# Recognising a mixed surface: a nanobody against a Moraxella PIN domain

A surface that mixes oily and charged groups poses a double problem. A binder must shield the hydrocarbon from water while giving a new partner to every polar group it buries. The PIN domain-containing protein of Moraxella nonliquefaciens presents such a site, assembled from helix, strand and loop.

Target sequence: MYLLDTHIVIWLAQEPQKLNERLKALPLNKSIKVYFSTVNLWEVTIKKALGKADFDIDVKLLYQHLIENWYVQLPVLSRHCLLVQNLPLYHKDPFDKLIIAQTMSENFTLITKDTIISQYPNLKLF

Starting nanobody (VHH): DVQLQESGGGLVQAGGSLRLSCAASGSTISDYNVGWWRQAPGKEREFVARIFVDGDTELADSVKGRFTISIDSAENTLALQMNRLKPEDTAVYYCFAFDGKGYWGQGTQVTVSS

Here is the predicted structure of the unmutated complex.
Amino acid sequence: MYLLDTHIVIWLAQEPQKLNERLKALPLNKSIKVYFSTVNLWEVTIKKALGKADFDIDVKLLYQHLIENWYVQLPVLSRHCLLVQNLPLYHKDPFDKLIIAQTMSENFTLITKDTIISQYPNLKLF
Amino acid sequence: DVQLQESGGGLVQAGGSLRLSCAASGSTISDYNVGWWRQAPGKEREFVARIFVDGDTELADSVKGRFTISIDSAENTLALQMNRLKPEDTAVYYCFAFDGKGYWGQGTQVTVSS
């Protein structure tokens, strides 16, 4: 099972040509679920409100696009939040930390372009 | 490809129930990720409920506890049981199937009067 980071979520909706064809084919395999986090949606909302986004996307349309393309929503649970305290301090961005914690907690494989991620010892990467 | 045909829509009073059905042809419906979307006039189409190929289900928060989604493999149909209907549930309801490509039905009107 896979979890998307926020940049991948945005590229799926707006710039799918930037993504690996293997990644775009994952939802076509009916035995595979590809998740997005509610944190992905929250990060987009916060970064746009602060004027820090390098993307211009309607979060409601992003959500509908993900559901219509059969991505699965992963809500934030207490076990995800609690696991954040055990993570090494490689990332300072709270959104990235929580997404990593969700990935580890659920034993998913993270889909990301972030190279710092390889430093996490128990994190599966796509 | 799969063809989808909705039925069971109509007029019902608030608090009432309806059961929508979606007949699939050309393919076996349980081989698809299938679900229901709805669109009220002047609004964006919105998710209602879905079933994954592995049998897992998801419902929108607005219908959770009131709606139930199911597949009848023998009849090759997808069903939506709608209980305790509200005027806000008034919309055209669409059956949707997904295998990497989306297939929509034509829709069935549900009208909930107060």

Residues are numbered sequentially along each chain, not by an antibody scheme. Nothing was measured at the bench: every structure and every outcome here is a computed prediction.

In the starting model, the target's Trp70 lay among the binder's Asn33, Trp37, Arg50, Phe52, Phe96 and Phe98. Each step made one swap in the current lead, initially the starting design, and was compared with that lead.

## 1. Glu58→Ser

The binder's Glu58, in CDR2, only brushed the target's Val72 and Gln73. Replacing it with serine sent computed binding sharply down, and the swap was dropped. The variant had no reliable modelled pose. Such faint contacts did not explain the loss, which left the missing negative charge as a possible cause.

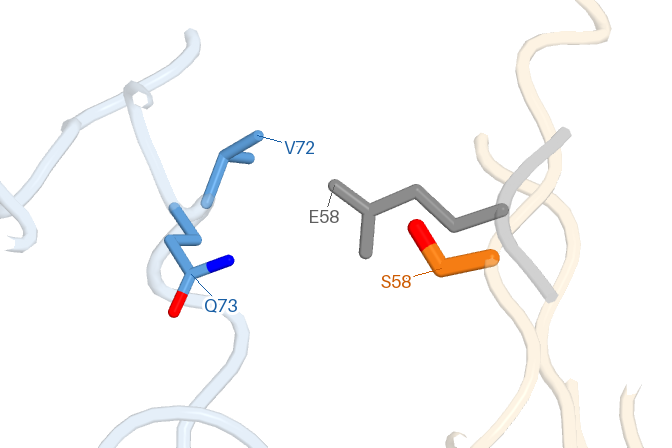
Glu58→Ser beside the target's Val72 and Gln73, with the old side chain in gray, the new one in orange and target residues in blue. These views use one predicted model apiece and draw its polar contacts as dashes; the description keeps to bonds found in a majority of the models.

## 2. Asp56→Ser

Asp56 in CDR2 formed a salt bridge with the target's Lys33. The serine variant scored level with the current lead and was not adopted. Ser56 made a hydrogen bond to the same lysine. A neutral partner apparently sufficed here, perhaps because the binder's Asp54 could still supply a countercharge.

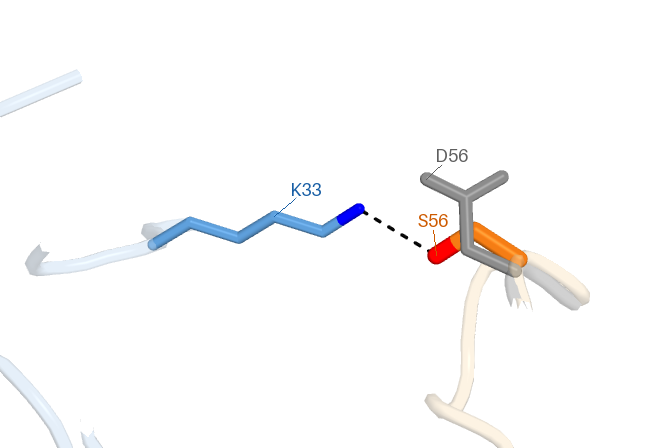
Asp56→Ser beside the target's Lys33.

## 3. Asp54→Glu

Asp54 was the other CDR2 acid paired with the target's Lys33. Lengthening it to glutamate left predicted affinity essentially unchanged, so aspartate stayed. The salt bridge survived, probably because two flexible side chains can absorb an extra methylene group between them.

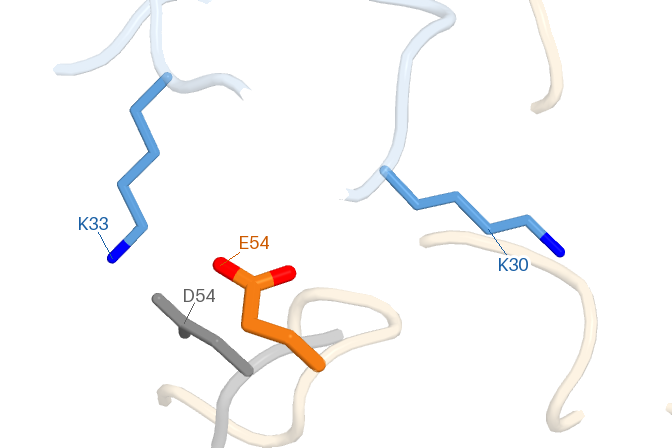
Asp54→Glu near the target's Lys30 and Lys33.

## 4. Phe52→Trp

The ring of Phe52, in CDR2, rested against the target's Lys33, Trp70 and Val72. Tryptophan in its place was expected to reduce affinity and was set aside. No dependable pose emerged. The larger, more polar indole may have fitted poorly in a space bounded by three target residues.

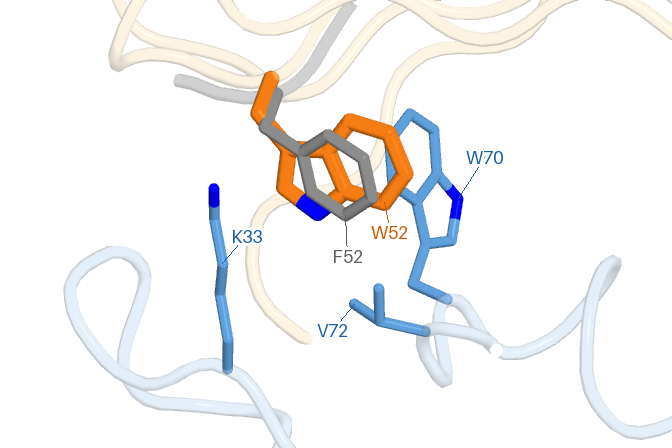
Phe52→Trp among the target's Lys33, Trp70 and Val72.

## 5. Asp99→Tyr

Asp99 in CDR3 lay at the edge of the interface, grazing the target's Leu28 and Lys30. The tyrosine variant scored below the current lead and was discarded. Its placement was uncertain, but removing an acid near a lysine could have cost some electrostatic attraction even without a salt bridge.

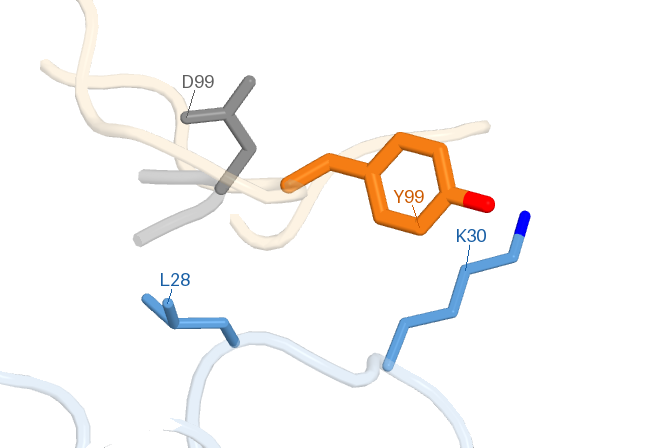
Asp99→Tyr near the target's Leu28 and Lys30.

## 6. Gly102→Ser

Gly102 in CDR3 had no lasting contact with the target. With serine there, computed binding went up, and the variant became the current lead.

Ser102 made no steady contact either. Elsewhere, the binder's Phe98 gained packing against the target's Leu28, while the binder's Trp37 lost its contact with the target's Trp70. The effect was presumably indirect: serine allows fewer backbone conformations than glycine and may have settled CDR3 in a useful shape.

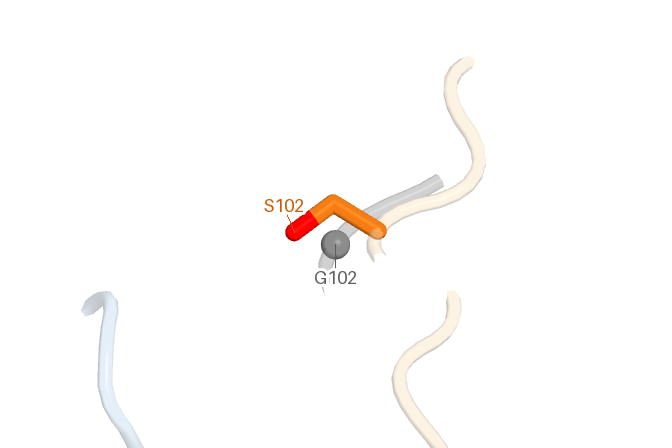
Gly102→Ser, with no target residue close enough to be drawn.

## 7. Gly100→Asp

Gly100, also in CDR3, made glancing contact with the target's Leu28. Aspartate here was expected to reduce affinity greatly, so glycine was retained. The complex could not be modelled with confidence. A carboxylate is a poor neighbour for leucine, and the loop may also have needed glycine's backbone freedom at this point.

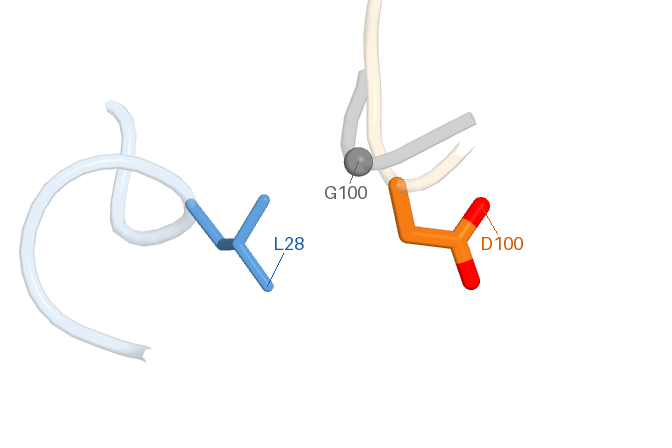
Gly100→Asp beside the target's Leu28.

## 8. Ile51→Thr

Ile51 in CDR2 had only marginal contact with the target's Trp70. Threonine made no appreciable difference to computed binding and was not carried forward. It touched Trp70 just as lightly, although a backbone hydrogen bond appeared between the binder's Phe47 and the target's Gln64. The side chain at position 51 seemed to contribute little to recognition.

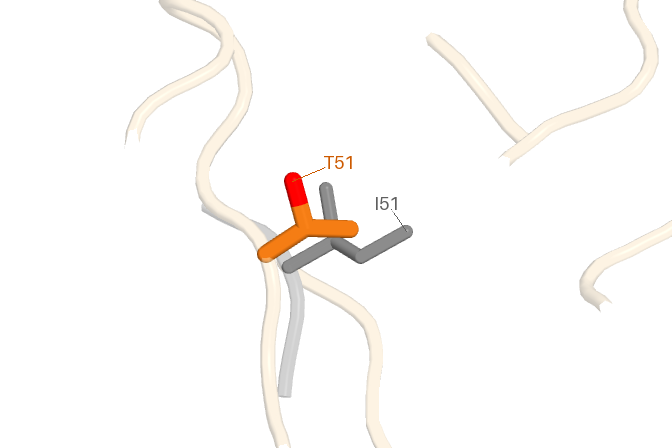
Ile51→Thr, with no target residue near enough to be shown.

## 9. Phe96→Trp

Phe96 in CDR3 packed against the target's Trp70. Enlarging it to tryptophan was expected to enhance affinity, and this design, which also carried Ser102, became the current lead.

Trp96 kept the contact with Trp70 and reached the target's Glu68 as well. The binder's Arg45 gained a backbone hydrogen bond to the target's Gln64, while the binder's Trp37 lost its packing on the target's Ile67. The broader ring probably covered surface that phenylalanine could not reach, with a small adjustment of the neighbouring framework.

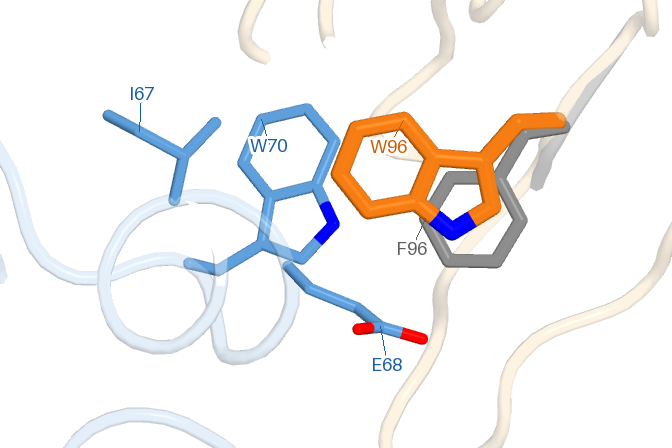
Phe96→Trp beside the target's Ile67, Glu68 and Trp70.

## 10. Arg50→Val

Arg50 in CDR2 donated hydrogen bonds to the backbone of the target's Ile67 and Tyr71, and lay against Ile67 and Trp70. The valine variant scored far below the current lead and was rejected. It had no trustworthy pose. Short and nonpolar, valine could not replace those hydrogen bonds and probably gave up much of the packing too.

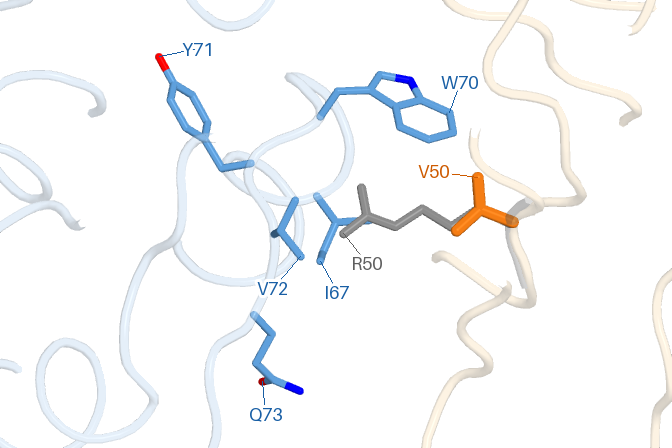
Arg50→Val laid onto the earlier design's pose, with the target's Ile67, Trp70, Tyr71, Val72 and Gln73.

## 11. Glu58→Asp

In the current lead, the binder's Glu58 lightly touched the target's Ile67 and Gln73. Computed binding held steady when it was shortened to aspartate, and the lead was unchanged. Asp58 merely grazed Ile67. Set beside the serine result, this suggested that charge mattered more than reach.

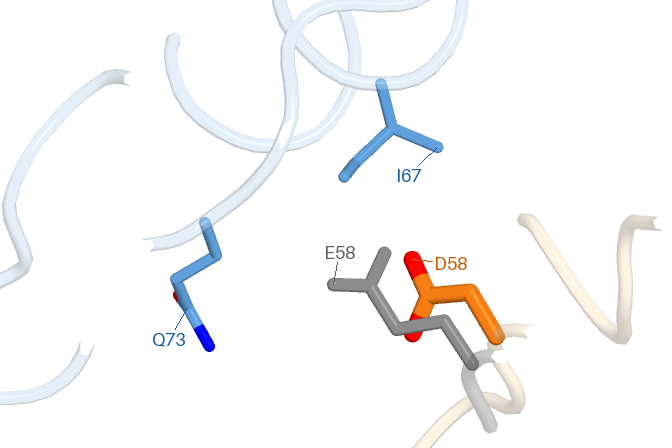
Glu58→Asp near the target's Ile67 and Gln73.

## 12. Glu58→Ile

The same glutamate, bordering the target's Ile67 and Gln73, was next replaced by isoleucine. Computed binding fell steeply, and the swap was not kept.

Ile58 packed on the target's Val72, and the binder's Ser30 gained a backbone hydrogen bond to the target's Lys30. However, the binder's Arg45 lost its bond to Gln64 and its Arg50 stopped packing on Ile67. The new hydrophobic contact apparently could not make up for the lost acid and these shifts.

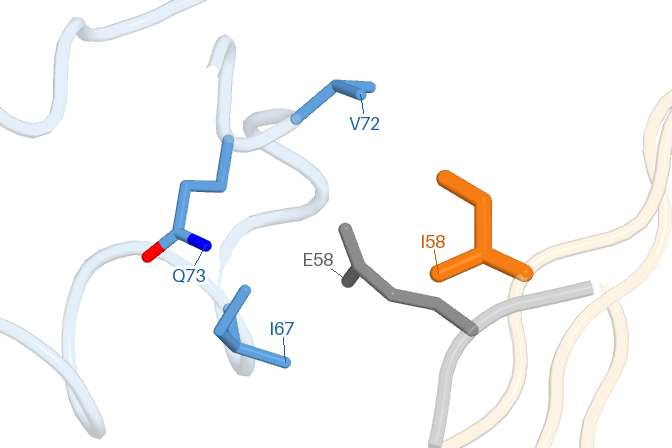
Glu58→Ile near the target's Ile67, Val72 and Gln73.

## 13. Phe52→Tyr

Tyrosine added a single hydroxyl to the binder's Phe52, the ring nestled among the target's Lys33, Trp70 and Val72. The variant scored far below the current lead, and phenylalanine remained. No convincing pose was found. Together with the tryptophan result, this pointed to a snug site with little tolerance for added bulk or polarity.

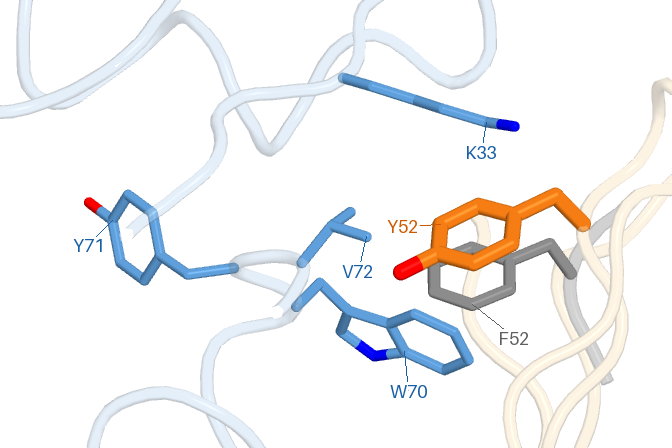
Phe52→Tyr among the target's Lys33, Trp70, Tyr71 and Val72.

## 14. Glu58→Thr

Threonine offered a small, neutral alternative to the binder's Glu58 and its light contacts with the target's Ile67 and Gln73. The swap was expected to reduce affinity and was left behind. Thr58 had no persistent target contact, and the bond from the binder's Arg45 to the target's Gln64 disappeared. Again, a hydroxyl seemed unable to stand in for a carboxylate.

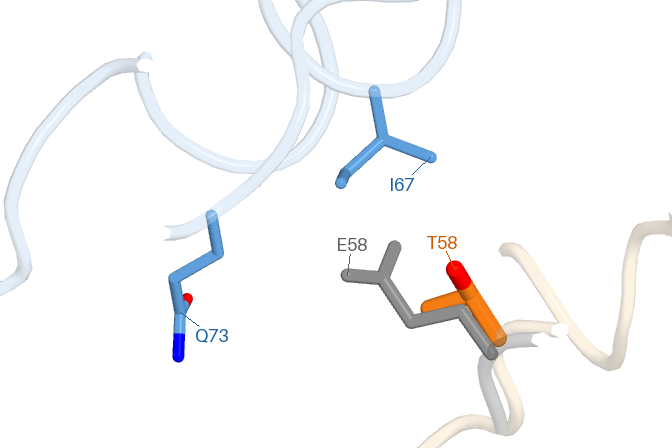
Glu58→Thr near the target's Ile67 and Gln73.

## 15. Asp99→Arg

The binder's Asp99, now brushing only the target's Lys30, was changed to arginine. Computed binding dropped markedly, so aspartate was kept. Arg99 packed against Lys30, bringing two positive charges together. Repulsion would explain why reversing the charge appeared more costly than removing it with tyrosine.

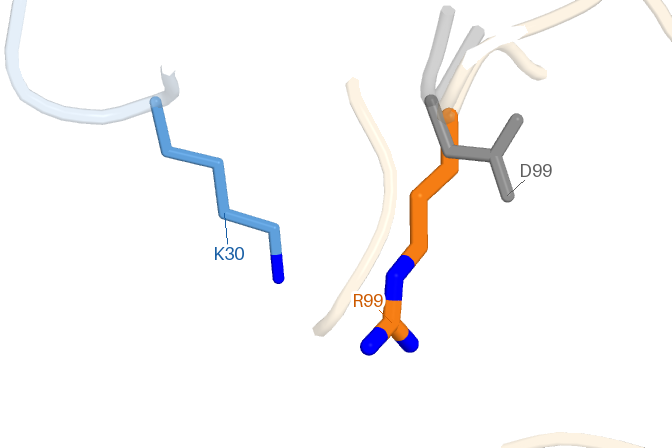
Asp99→Arg beside the target's Lys30.

## 16. Glu58→Lys

Lysine reversed the charge of the binder's Glu58, at its loose contact with the target's Ile67 and Gln73. This variant scored far below the current lead and was abandoned. Its pose was unresolved.

Of the replacements at this position, only aspartate had preserved predicted affinity. No salt bridge to the target accounted for that preference. The acid may instead have supported the binder's own structure, perhaps by positioning Arg50.

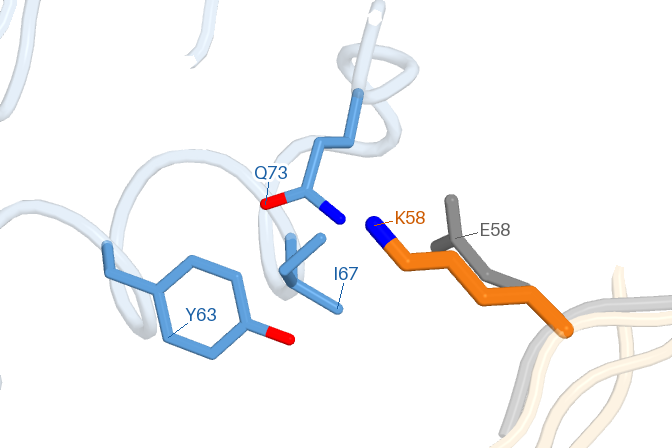
Glu58→Lys laid onto the earlier design's pose, with the target's Tyr63, Ile67 and Gln73.

## 17. Asn33→Arg

The binder's Asn33, in CDR1, packed on the target's Trp70 in the current lead. Computed binding rose with arginine in its place, and the swap was adopted.

Arg33 kept that packing, lay against the target's Lys30, and formed hydrogen bonds to the backbone of Pro27 and Asn29. The binder's Phe98 also gained contact with the target's Asn69. Arginine's length probably let it reach backbone carbonyls that asparagine could not. With those partners for its charged tip, it could apparently tolerate Lys30 as a neighbour, unlike arginine at position 99.

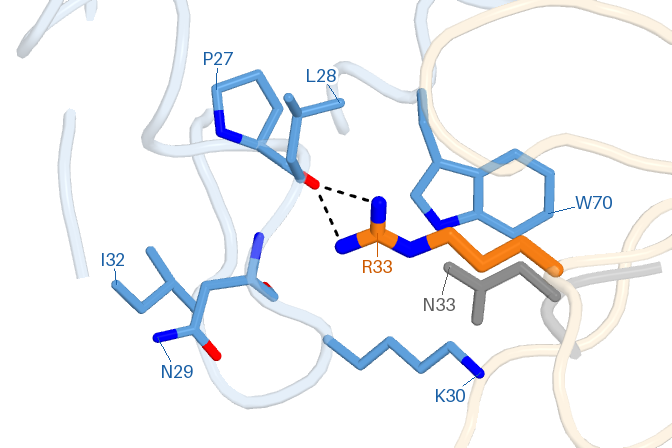
Asn33→Arg with the target's Pro27, Leu28, Asn29, Lys30, Ile32 and Trp70.

## What the target asks of a binder

The best design combined Gly102→Ser, Phe96→Trp and Asn33→Arg. It scored far above the starting nanobody, and its interface was predicted with confidence.

Final sequence: DVQLQESGGGLVQAGGSLRLSCAASGSTISDYRVGWWRQAPGKEREFVARIFVDGDTELADSVKGRFTISIDSAENTLALQMNRLKPEDTAVYYCWAFDGKSYWGQGTQVTVSS

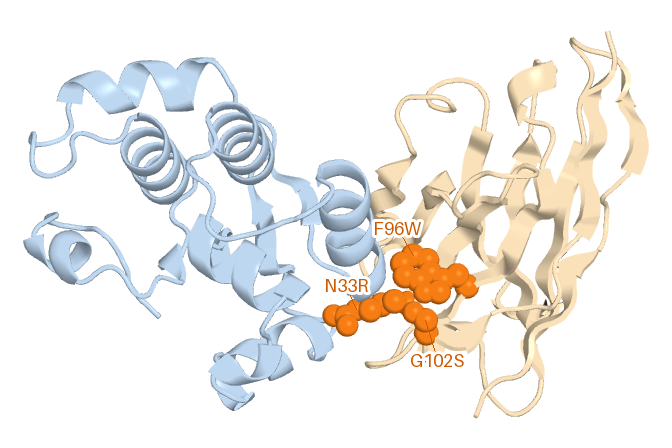
The final complex, with the target in pale blue, the binder in pale orange and the side chains that differ from the start as orange spheres.

The predictions favoured a binder that surrounded the target's Trp70 with aromatic rings and arginines. Binder position 96 benefited from tryptophan, which also covered the target's Glu68, whereas position 52 preferred phenylalanine. The binder's Phe98, never varied, spanned the target's Leu28, Asn69 and Trp70. Arginines at binder positions 33 and 50 combined packing with hydrogen bonds to the target's backbone.

Around this centre, the models favoured an acid at binder position 58 and aspartate at 99. The partners of the target's Lys33 were more forgiving, accepting glutamate at 54 or serine at 56. In CDR3, glycine was preferred at 100 and serine at 102.

The changes to avoid, by these predictions, were a larger or more polar ring at 52, a short nonpolar residue at 50, loss of the acid at 58, aspartate at 100, and tyrosine or especially arginine at 99, beside the target's Lys30.